Fitting a minibinder to aminopyrimidine aminohydrolase

This site on aminopyrimidine aminohydrolase from Lactobacillaceae poses a mixed chemical problem. Its helices present aromatic rings, methionines and leucines right beside acidic side chains, so a binder has to cover greasy surface without stranding the carboxylates. All structures and binding outcomes below were computed, and none was measured.

Target sequence: MVFSQEILTELSDVWQANLKHPFVQEIGEGTLPVEKFKYYMIQDYVYLIDYAKIFALGALKSTDLESMTQFSTILHSTLTDEMALHRQYAAQFNISKETLASAQPAPTTLAYTNYLLSVSQTGGQAELLAALLPCMWGYEAIGKSLSHSPGSKHVLYSQWIEMYSSPEFSALTKWLIQKFDSITAKQTVDQRTHLMNIFKNALRYEVLFWEMAYQEEKWLV

Starting binder: MFGFYIGALPPEILKSYARRVARRLRESPNAFNFFLARLTARILREKGLGDDARRLRRVIRRAEQ

Modelled complex:
Amino acid sequence: MVFSQEILTELSDVWQANLKHPFVQEIGEGTLPVEKFKYYMIQDYVYLIDYAKIFALGALKSTDLESMTQFSTILHSTLTDEMALHRQYAAQFNISKETLASAQPAPTTLAYTNYLLSVSQTGGQAELLAALLPCMWGYEAIGKSLSHSPGSKHVLYSQWIEMYSSPEFSALTKWLIQKFDSITAKQTVDQRTHLMNIFKNALRYEVLFWEMAYQEEKWLV
Amino acid sequence: MFGFYIGALPPEILKSYARRVARRLRESPNAFNFFLARLTARILREKGLGDDARRLRRVIRRAEQ
């Protein structure tokens, strides 16, 4: 069994909590209140800025030119194409470019992005991939699970669902999983245990991100 | 997370995606689908897929009518 499949087996409860979170389920039902989705879109934009930095670190920590080139391409695409697409989708919810540009991270957003950056800076390529994968792979799983739901016919949520259920998104996710399995095939049980803890924590933060958006979390102080 | 990473797609997948984007624009000529189509066409040209880019630009032009 390759390590990525072992992780899904061992972390099945947290994996299912991600898929079954009320925020995700209500997107699928087409019933999620628009204000919760708008909150999510704003925080996701803030998150994406720091997520892009992890691809820069991925290029730095790559040991072959193919991987370095791919991370560099993903970084460039994130900073240009993906952020532009995010702004265009957000505009359909009447979220202005100025609102996105001035947004501040909520407590959960800040904690999550700092965790990802810390692991990615202090670890090697395997640790960085373990931190990255829960978001990318979790979104693919969510997108596929919702692809035949009532939300797939919703005027706006359908665009979100289609993005993550697409063969195009799956192709990128597969590349990352295959890279991760290739690296971890050469590692010890102790190294893999460390990586599983990183994956678990990042996946826990994915679930907390949904909870943050569902509650529209604010700074107490 | 909002991230297809269109610029990072392999050429054959990008061609397939371009056909999907064209179909989406024909069915729903809204501002988002126009933006996505124009972006995809630009990326196709940058990656040396000029014939595919021209096909998509023709779809865009027809949808603007």
């Amino acid at each position: 069994m390759v390590f990525s499949q072992e992780i899904l087996t061992e972390l099945s409860d947290v994996w299912q909590a991600n898929l079954k979170h009320p925020f995700v389920q209500e997107i699928g039902e087409g019933t999620l209140p628009v204000e919760k989705f708008k909150y999510y879109m704003i925080q996701d934009y803030v998150y994406l800025i720091d997520y892009a930095k992890i691809f820069a670190l991925g290029a730095l920590k790559s040991t072959d030119l193919e991987s370095m080139t791919q991370f560099s391409t993903i970084l460039h695409s994130t900073l240009t194409d993906e952020m532009a697409l995010h702004r265009q989708y957000a505009a359909q919810f009447n979220i202005s470019k100025e609102t996105l540009a001035s947004a501040q991270p909520a407590p959960t957003t800040l904690a999550y992005t700092n965790y990802l950056l810390s692991v990615s800076q202090t670890g090697g390529q395997a640790e960085l991939l373990a931190a990255l994968l829960p978001c990318m792979w979790g979104y693919e799983a969510i997108g596929k699970s919702l692809s035949h739901s009532p939300g797939s016919k919703h005027v706006l949520y359908s665009q979100w669902i289609e993005m993550y259920s697409s063969p195009e998104f799956s192709a990128l996710t597969k590349w990352l999983i295959q890279k991760f399995d290739s690296i971890t095939a050469k590692q010890t049980v102790d190294q893999r245990t460390h990586l599983m803890n990183i994956f678990k924590n990042a996946l826990r933060y994915e679930v907390l991100f949904w909870e943050m958006a569902y509650q529209e979390e604010k700074w107490l102080v | 997370m909002f991230g297809f990473y269109i610029g990072a797609l392999p050429p054959e997948i990008l061609k397939s995606y371009a056909r999907r984007v064209a179909r989406r624009l024909r069915e729903s000529p809204n501002a988002f689908n126009f933006f996505l189509a124009r972006l995809t066409a630009r990326i196709l040209r940058e990656k040396g897929l000029g014939d595919d880019a021209r096909r998509l630009r023709r779809v865009i032009r027809r949808a603007e009518q």

Mutations always refer to the 65-residue binder. Residues numbered above 65 belong to the target, and lower-numbered target residues are labelled as such. The starting design reached into the site with its N-terminal loop, while its first helix lay by Glu162 and Glu168 and its second covered Leu85. Each variant was compared with the reference, meaning the best design up to that point.

G3D+S28L+I43K was predicted to preserve affinity for the target. In the loop, Gly3 had only grazed the site, whereas Asp3 packed against Met163 and Glu82, bringing two negative charges together. Lys43 on the second helix gained a salt bridge to Asp81, and Leu28 merely brushed Val155. The charge effects may have cancelled, and the starting design remained the reference.

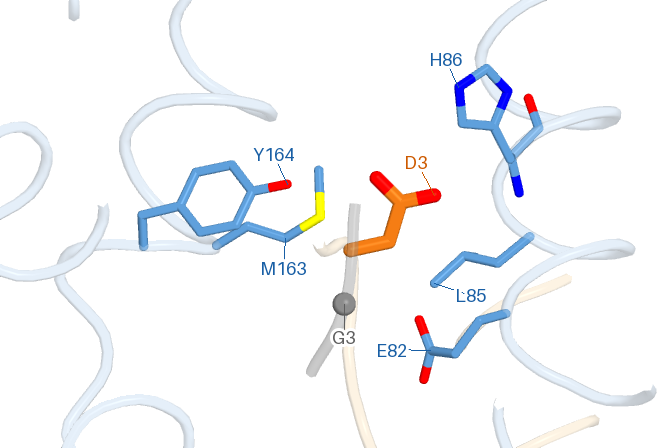
G3D near target Glu82, Met163 and Tyr164, with the old side chain gray, the new one orange and target residues blue. The close-ups each come from a single predicted structure, whose polar contacts are dashed; only those that persist from model to model count as bonds in the text.

After F4K+Y17A+F32Y, predicted affinity was lower. Phe4 had rested on Met163, Tyr17 on Glu168, and Phe32 on the patch around Leu85 and Tyr89. The variant could not be placed reliably, so there were no new contacts to interpret. Removing two rings and making a third more polar could have cost packing, but no single mutation could be blamed.

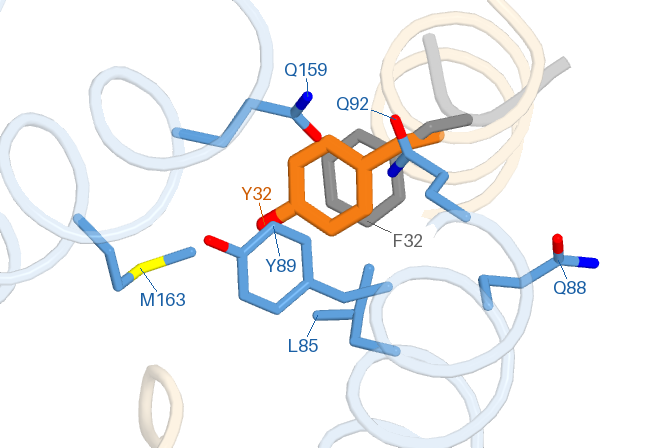
F32Y with target Leu85, Gln88, Tyr89 and Gln92.

The binder with F4V+Y5P+F32L was a stronger predicted hit and became the reference. Val4 packed on Phe169 where Phe4 had used Met163. Pro5 kept Tyr5's contacts with Ile74 and Leu172 but gave up the rest, and both positions lost backbone hydrogen bonds to Glu82. Leu32 covered less than Phe32, retaining Gln88, Tyr89 and Gln159. Smaller side chains, with proline restricting the backbone, may have seated the loop better, although the three mutations were not separated.

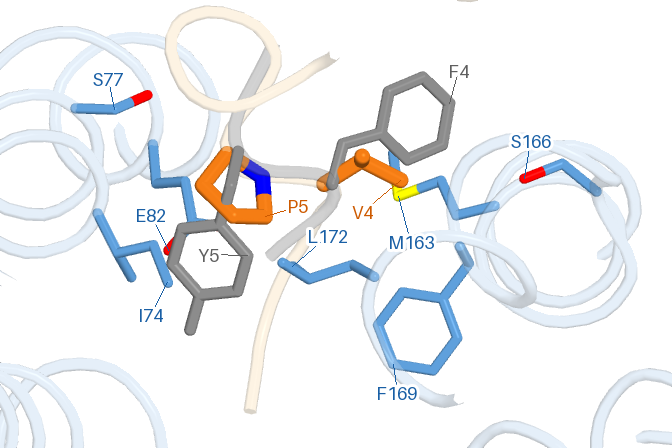
Y5P and F4V with target Ile74, Glu82, Phe169 and Leu172.

The outcome of M1P was a predicted gain in binding, and it was carried forward. Met1 had occupied a pocket formed by the target's Tyr51, Cys135, Met136, Tyr139 and Phe169. Pro1 touched the same walls and kept the backbone hydrogen bond to Tyr164, while losing the one to target Asp44. Since no contacts were added, a plausible explanation is that a rigid ring pays less to settle into the pocket than a flexible methionine.

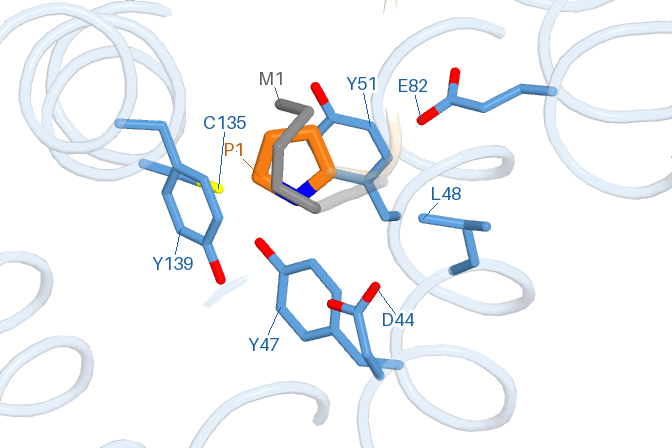
M1P among the target's Asp44, Tyr51, Cys135 and Tyr139.

According to the model, I13H+R20H+R42K likely diminished binding. On the first helix, Ile13 had packed on Glu168 and Arg20 had formed a salt bridge with it. His13 barely reached that glutamate, and His20 only skimmed Ser166. On the second helix, Lys42 failed to keep Arg42's salt bridge to Asp81. Histidine is shorter than arginine and mostly neutral, so lost charge pairing was a reasonable suspect.

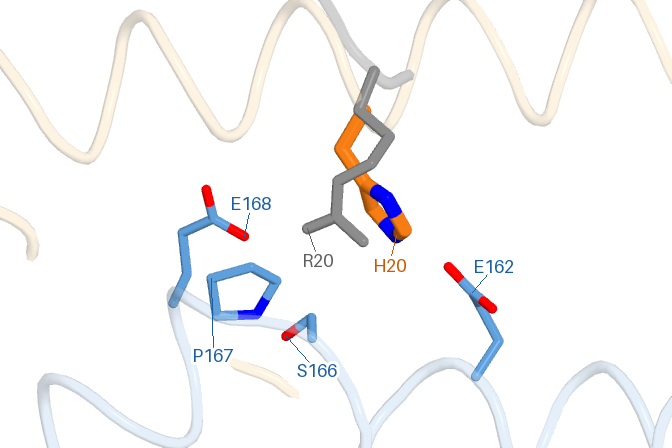
R20H beside target Glu162, Ser166 and Glu168.

The Y17F variant engaged the target about as strongly as the reference in the prediction, and was not kept. Phe17 reproduced both the packing and the backbone hydrogen bond that Tyr17 made with Glu168. Some contacts shifted around Pro1 and Phe2, but the hydroxyl itself appeared dispensable.

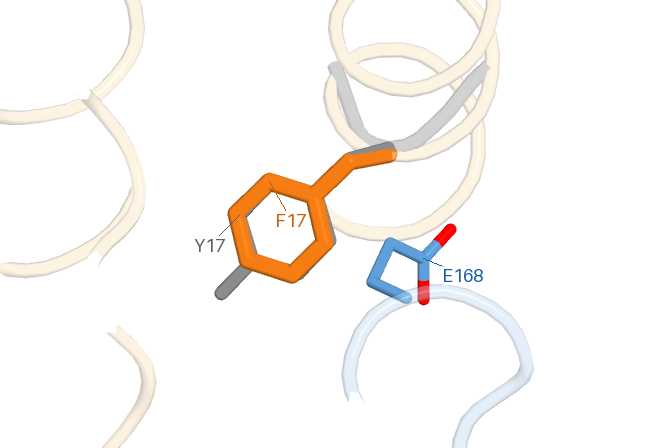
Y17F next to target Glu168.

I13L+L44M was predicted to enhance affinity and became the reference. Leu13 touched Glu168 more lightly than Ile13 had, and binder position 44 made no lasting contact as either residue. Elsewhere, the Gly7 backbone gained a hydrogen bond to Asp81 and Ser16 gained one to Glu168. The direct contacts did not explain the gain, which may have come from better helix formation or packing within the binder.

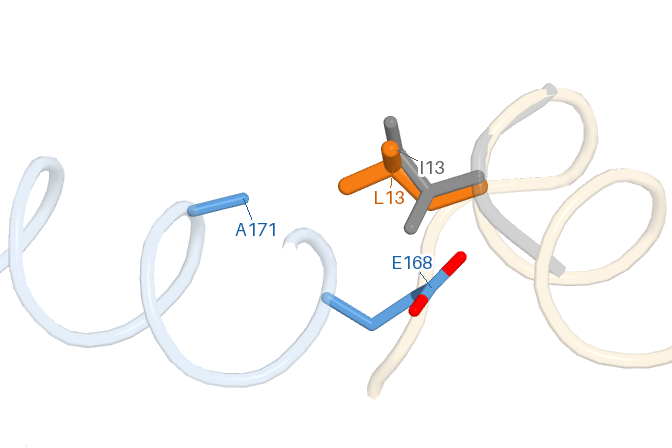
I13L near target Glu168 and Ala171.

After S28L+L36N+I43V, predicted affinity was much lower. Position 28 stayed off the target, Asn36 packed on Leu85 as Leu36 had, and Val43 grazed Asp81 just as Ile43 did. Phe2 lost contact with target Leu48, but so small a change hardly accounted for the drop, and the cause remained unclear.

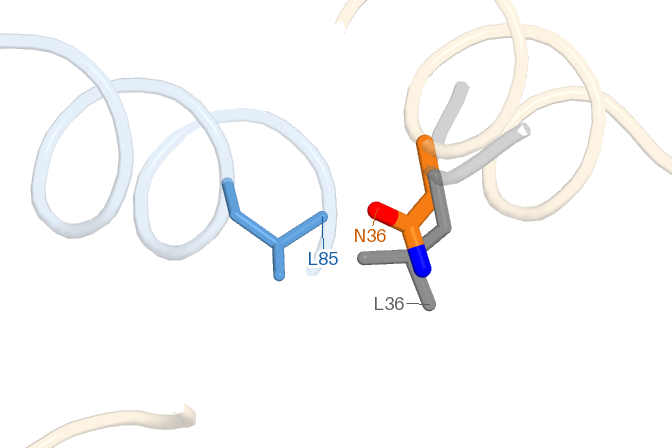
L36N against target Leu85.

The binder with P1G+L32F was a weaker predicted hit than the reference. Gly1 kept the backbone hydrogen bond to Tyr164 but lost all of proline's packing in the pocket. Phe32 spread further than Leu32, adding Leu85, Gln92 and Met163. The emptied pocket was the likelier cause, and the wider coverage from the second helix did not rescue the variant.

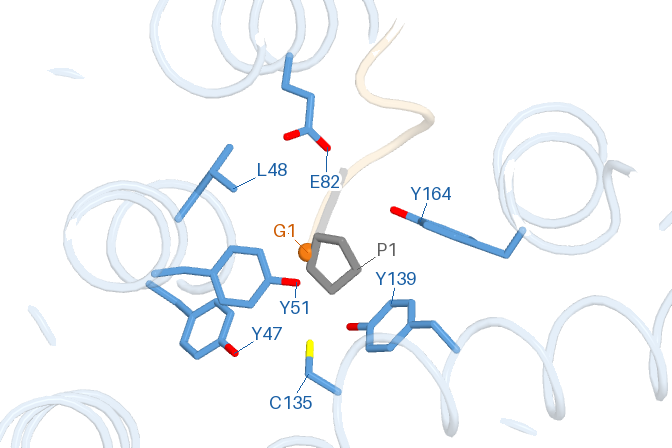
P1G with the target's Tyr51, Cys135, Tyr139 and Tyr164.

The outcome of A31P+L36N+R38E, all in the second helix, was a predicted gain in binding, making this the new reference. Pro31 only brushed Gln88, like Ala31, while Asn36 still lay on Leu85 and position 38 stayed off the target. Nearby, Leu39 picked up Leu85 and Leu32 traded Gln159 for Gln92. Proline can suit the start of a helix, so a subtle repositioning was possible. L36N had now appeared in both a large loss and a gain, showing that asparagine was tolerable in at least this setting.

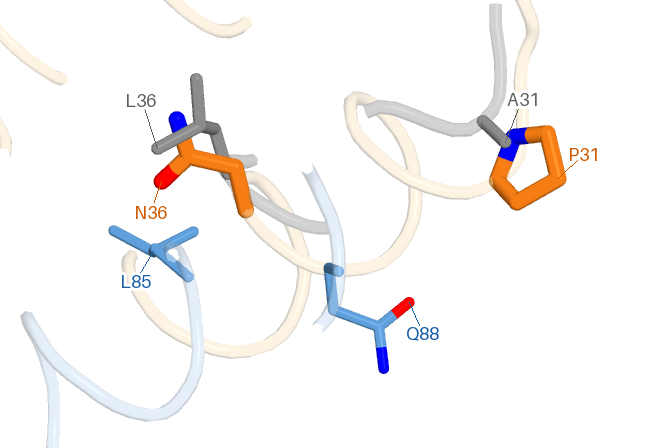
L36N and A31P with target Leu85 and Gln88.

From what the model said, I6M+R23K+L39I likely diminished binding sharply. Met6 kept the loop's backbone hydrogen bond to Ser77, Lys23 lost Arg23's faint touch on Glu162, and Ile39 still packed on Asp81 and Leu85. However, the backbone hydrogen bonds from Gly3 to Tyr164 and from Gly7 to Asp81 disappeared. These conservative-looking changes may have unseated the loop, despite a regained salt bridge between Arg42 and Asp81.

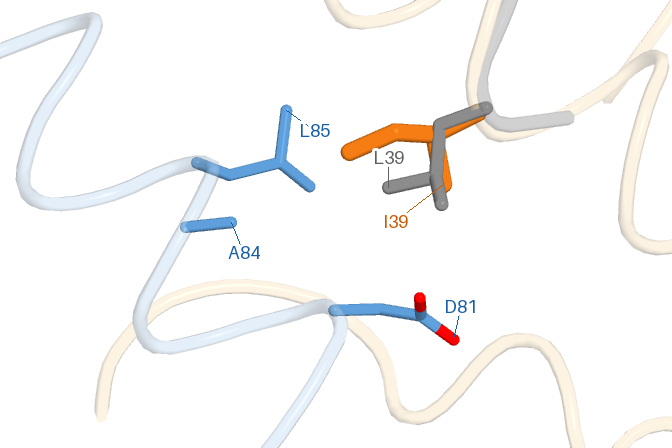
L39I with target Asp81, Ala84 and Leu85.

The G3D+P5Y variant was modelled as engaging the target far less strongly than the reference. Asp3 lost glycine's hydrogen bond to Tyr164 and pressed its charge against Glu82. Tyr5 added packing on the target's Phe55 and Met136, plus a backbone hydrogen bond to Glu82, but Ile6 and Gly7 let go of Ser77 and Asp81. Asp3 had been tolerated alongside Tyr5 in the first variant, so the large drop probably reflected the loss of a loop arrangement that had developed since.

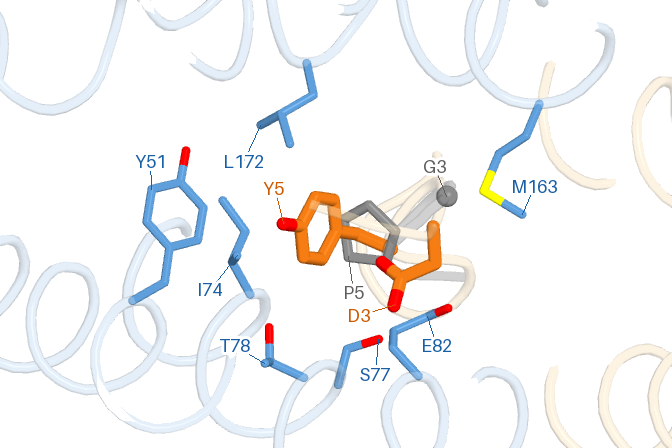
P5Y and G3D with target Ile74, Ser77, Glu82 and Leu172.

F2L+N33H+L39M was predicted to reduce affinity greatly. Phe2 had been wedged among the target's Met41, Glu82, Leu85, His86, Tyr89 and Met163, and of that packing Leu2 retained only His86. His33 lost Asn33's hydrogen bond to Gln159, and Met39 kept Asp81 but left Leu85. The missing aromatic ring looked like the main cost, though all three positions gave something up.

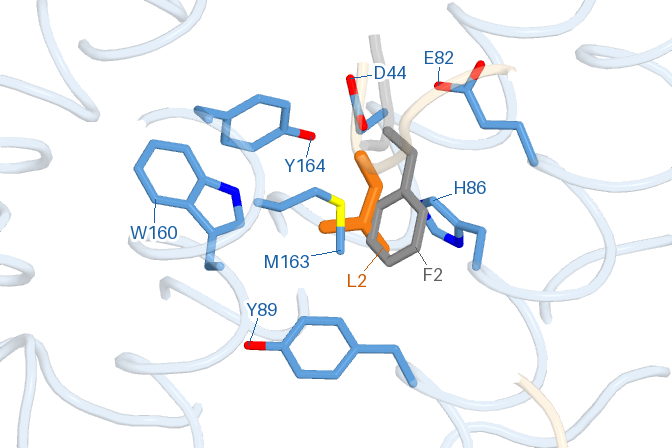
F2L among target Glu82, His86, Tyr89 and Met163.

After L39H, predicted affinity was lower. Leu39 had spanned Asp81 and Leu85, whereas His39 hydrogen-bonded to Asp81 and lost Leu85. This single mutation suggested that an exposed polar bond, competing with water, was worth less here than leucine packing against leucine.

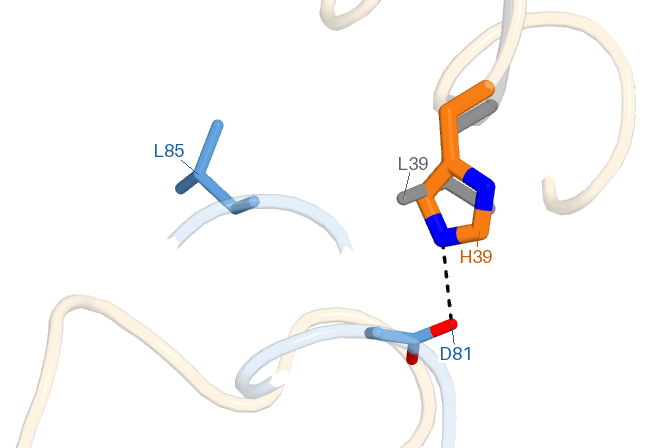
L39H beside target Asp81 and Leu85.

The binder with P1M+G7N+L9H was a comparable predicted hit to the reference and was not adopted. Met1 filled the pocket and added backbone hydrogen bonds to the target's Asp44 and Tyr139. Asn7 bonded to Ser77 but lost Gly7's link to Asp81, and His9 lay on Glu168 as Leu9 had. Methionine thus remained workable at position 1, although its companions could have masked proline's earlier advantage.

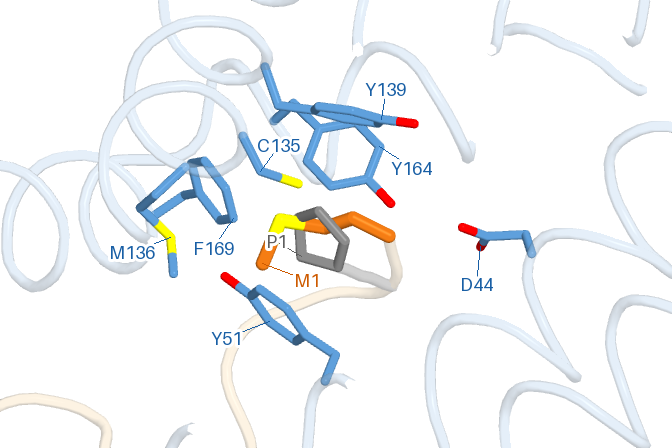
P1M among the target's Asp44, Tyr51, Tyr139 and Phe169.

The best design overall carried M1P+F4V+Y5P+I13L+A31P+L32F's reverse, F32L, together with L36N+R38E+L44M. Its modelled interface was confident, and it was predicted to bind far better than the starting design.

Final binder: PFGVPIGALPPELLKSYARRVARRLRESPNPLNFFNAELTARIMREKGLGDDARRLRRVIRRAEQ

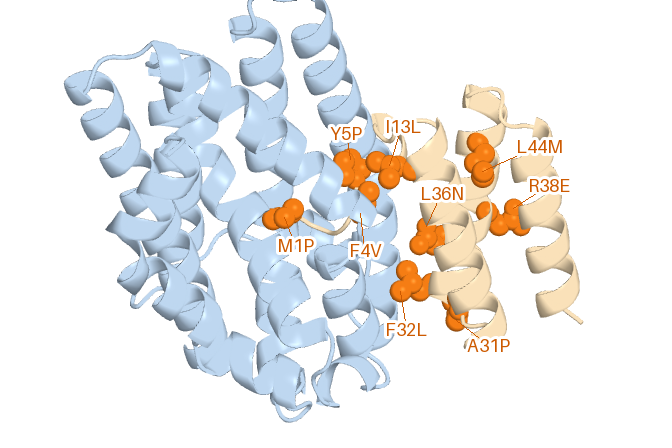
The final complex, with the target pale blue, the binder pale orange and side chains that differ from the start shown as orange spheres.

The predictions favored a binder anchored by its N-terminal loop. Position 1 needed a nonpolar side chain in the pocket by Tyr139 and Phe169, with proline preferred in the direct comparison, and position 2 was best served by phenylalanine against His86, Tyr89 and Met163. The better designs continued with Gly3, compact Val4 and Pro5, and a backbone free to hydrogen-bond with Tyr164, Ser77 and Asp81. On the helices, the predictions favored arginines at 20 and 24 facing Glu162 and Glu168, either tested aromatic ring at 17, and Leu32, Phe35 and Leu39 over the patch around Leu85 and Gln88. They argued against emptying the first pocket, shrinking Phe2, adding charge and bulk to the settled loop, or trading the packing of Leu39 for a hydrogen bond.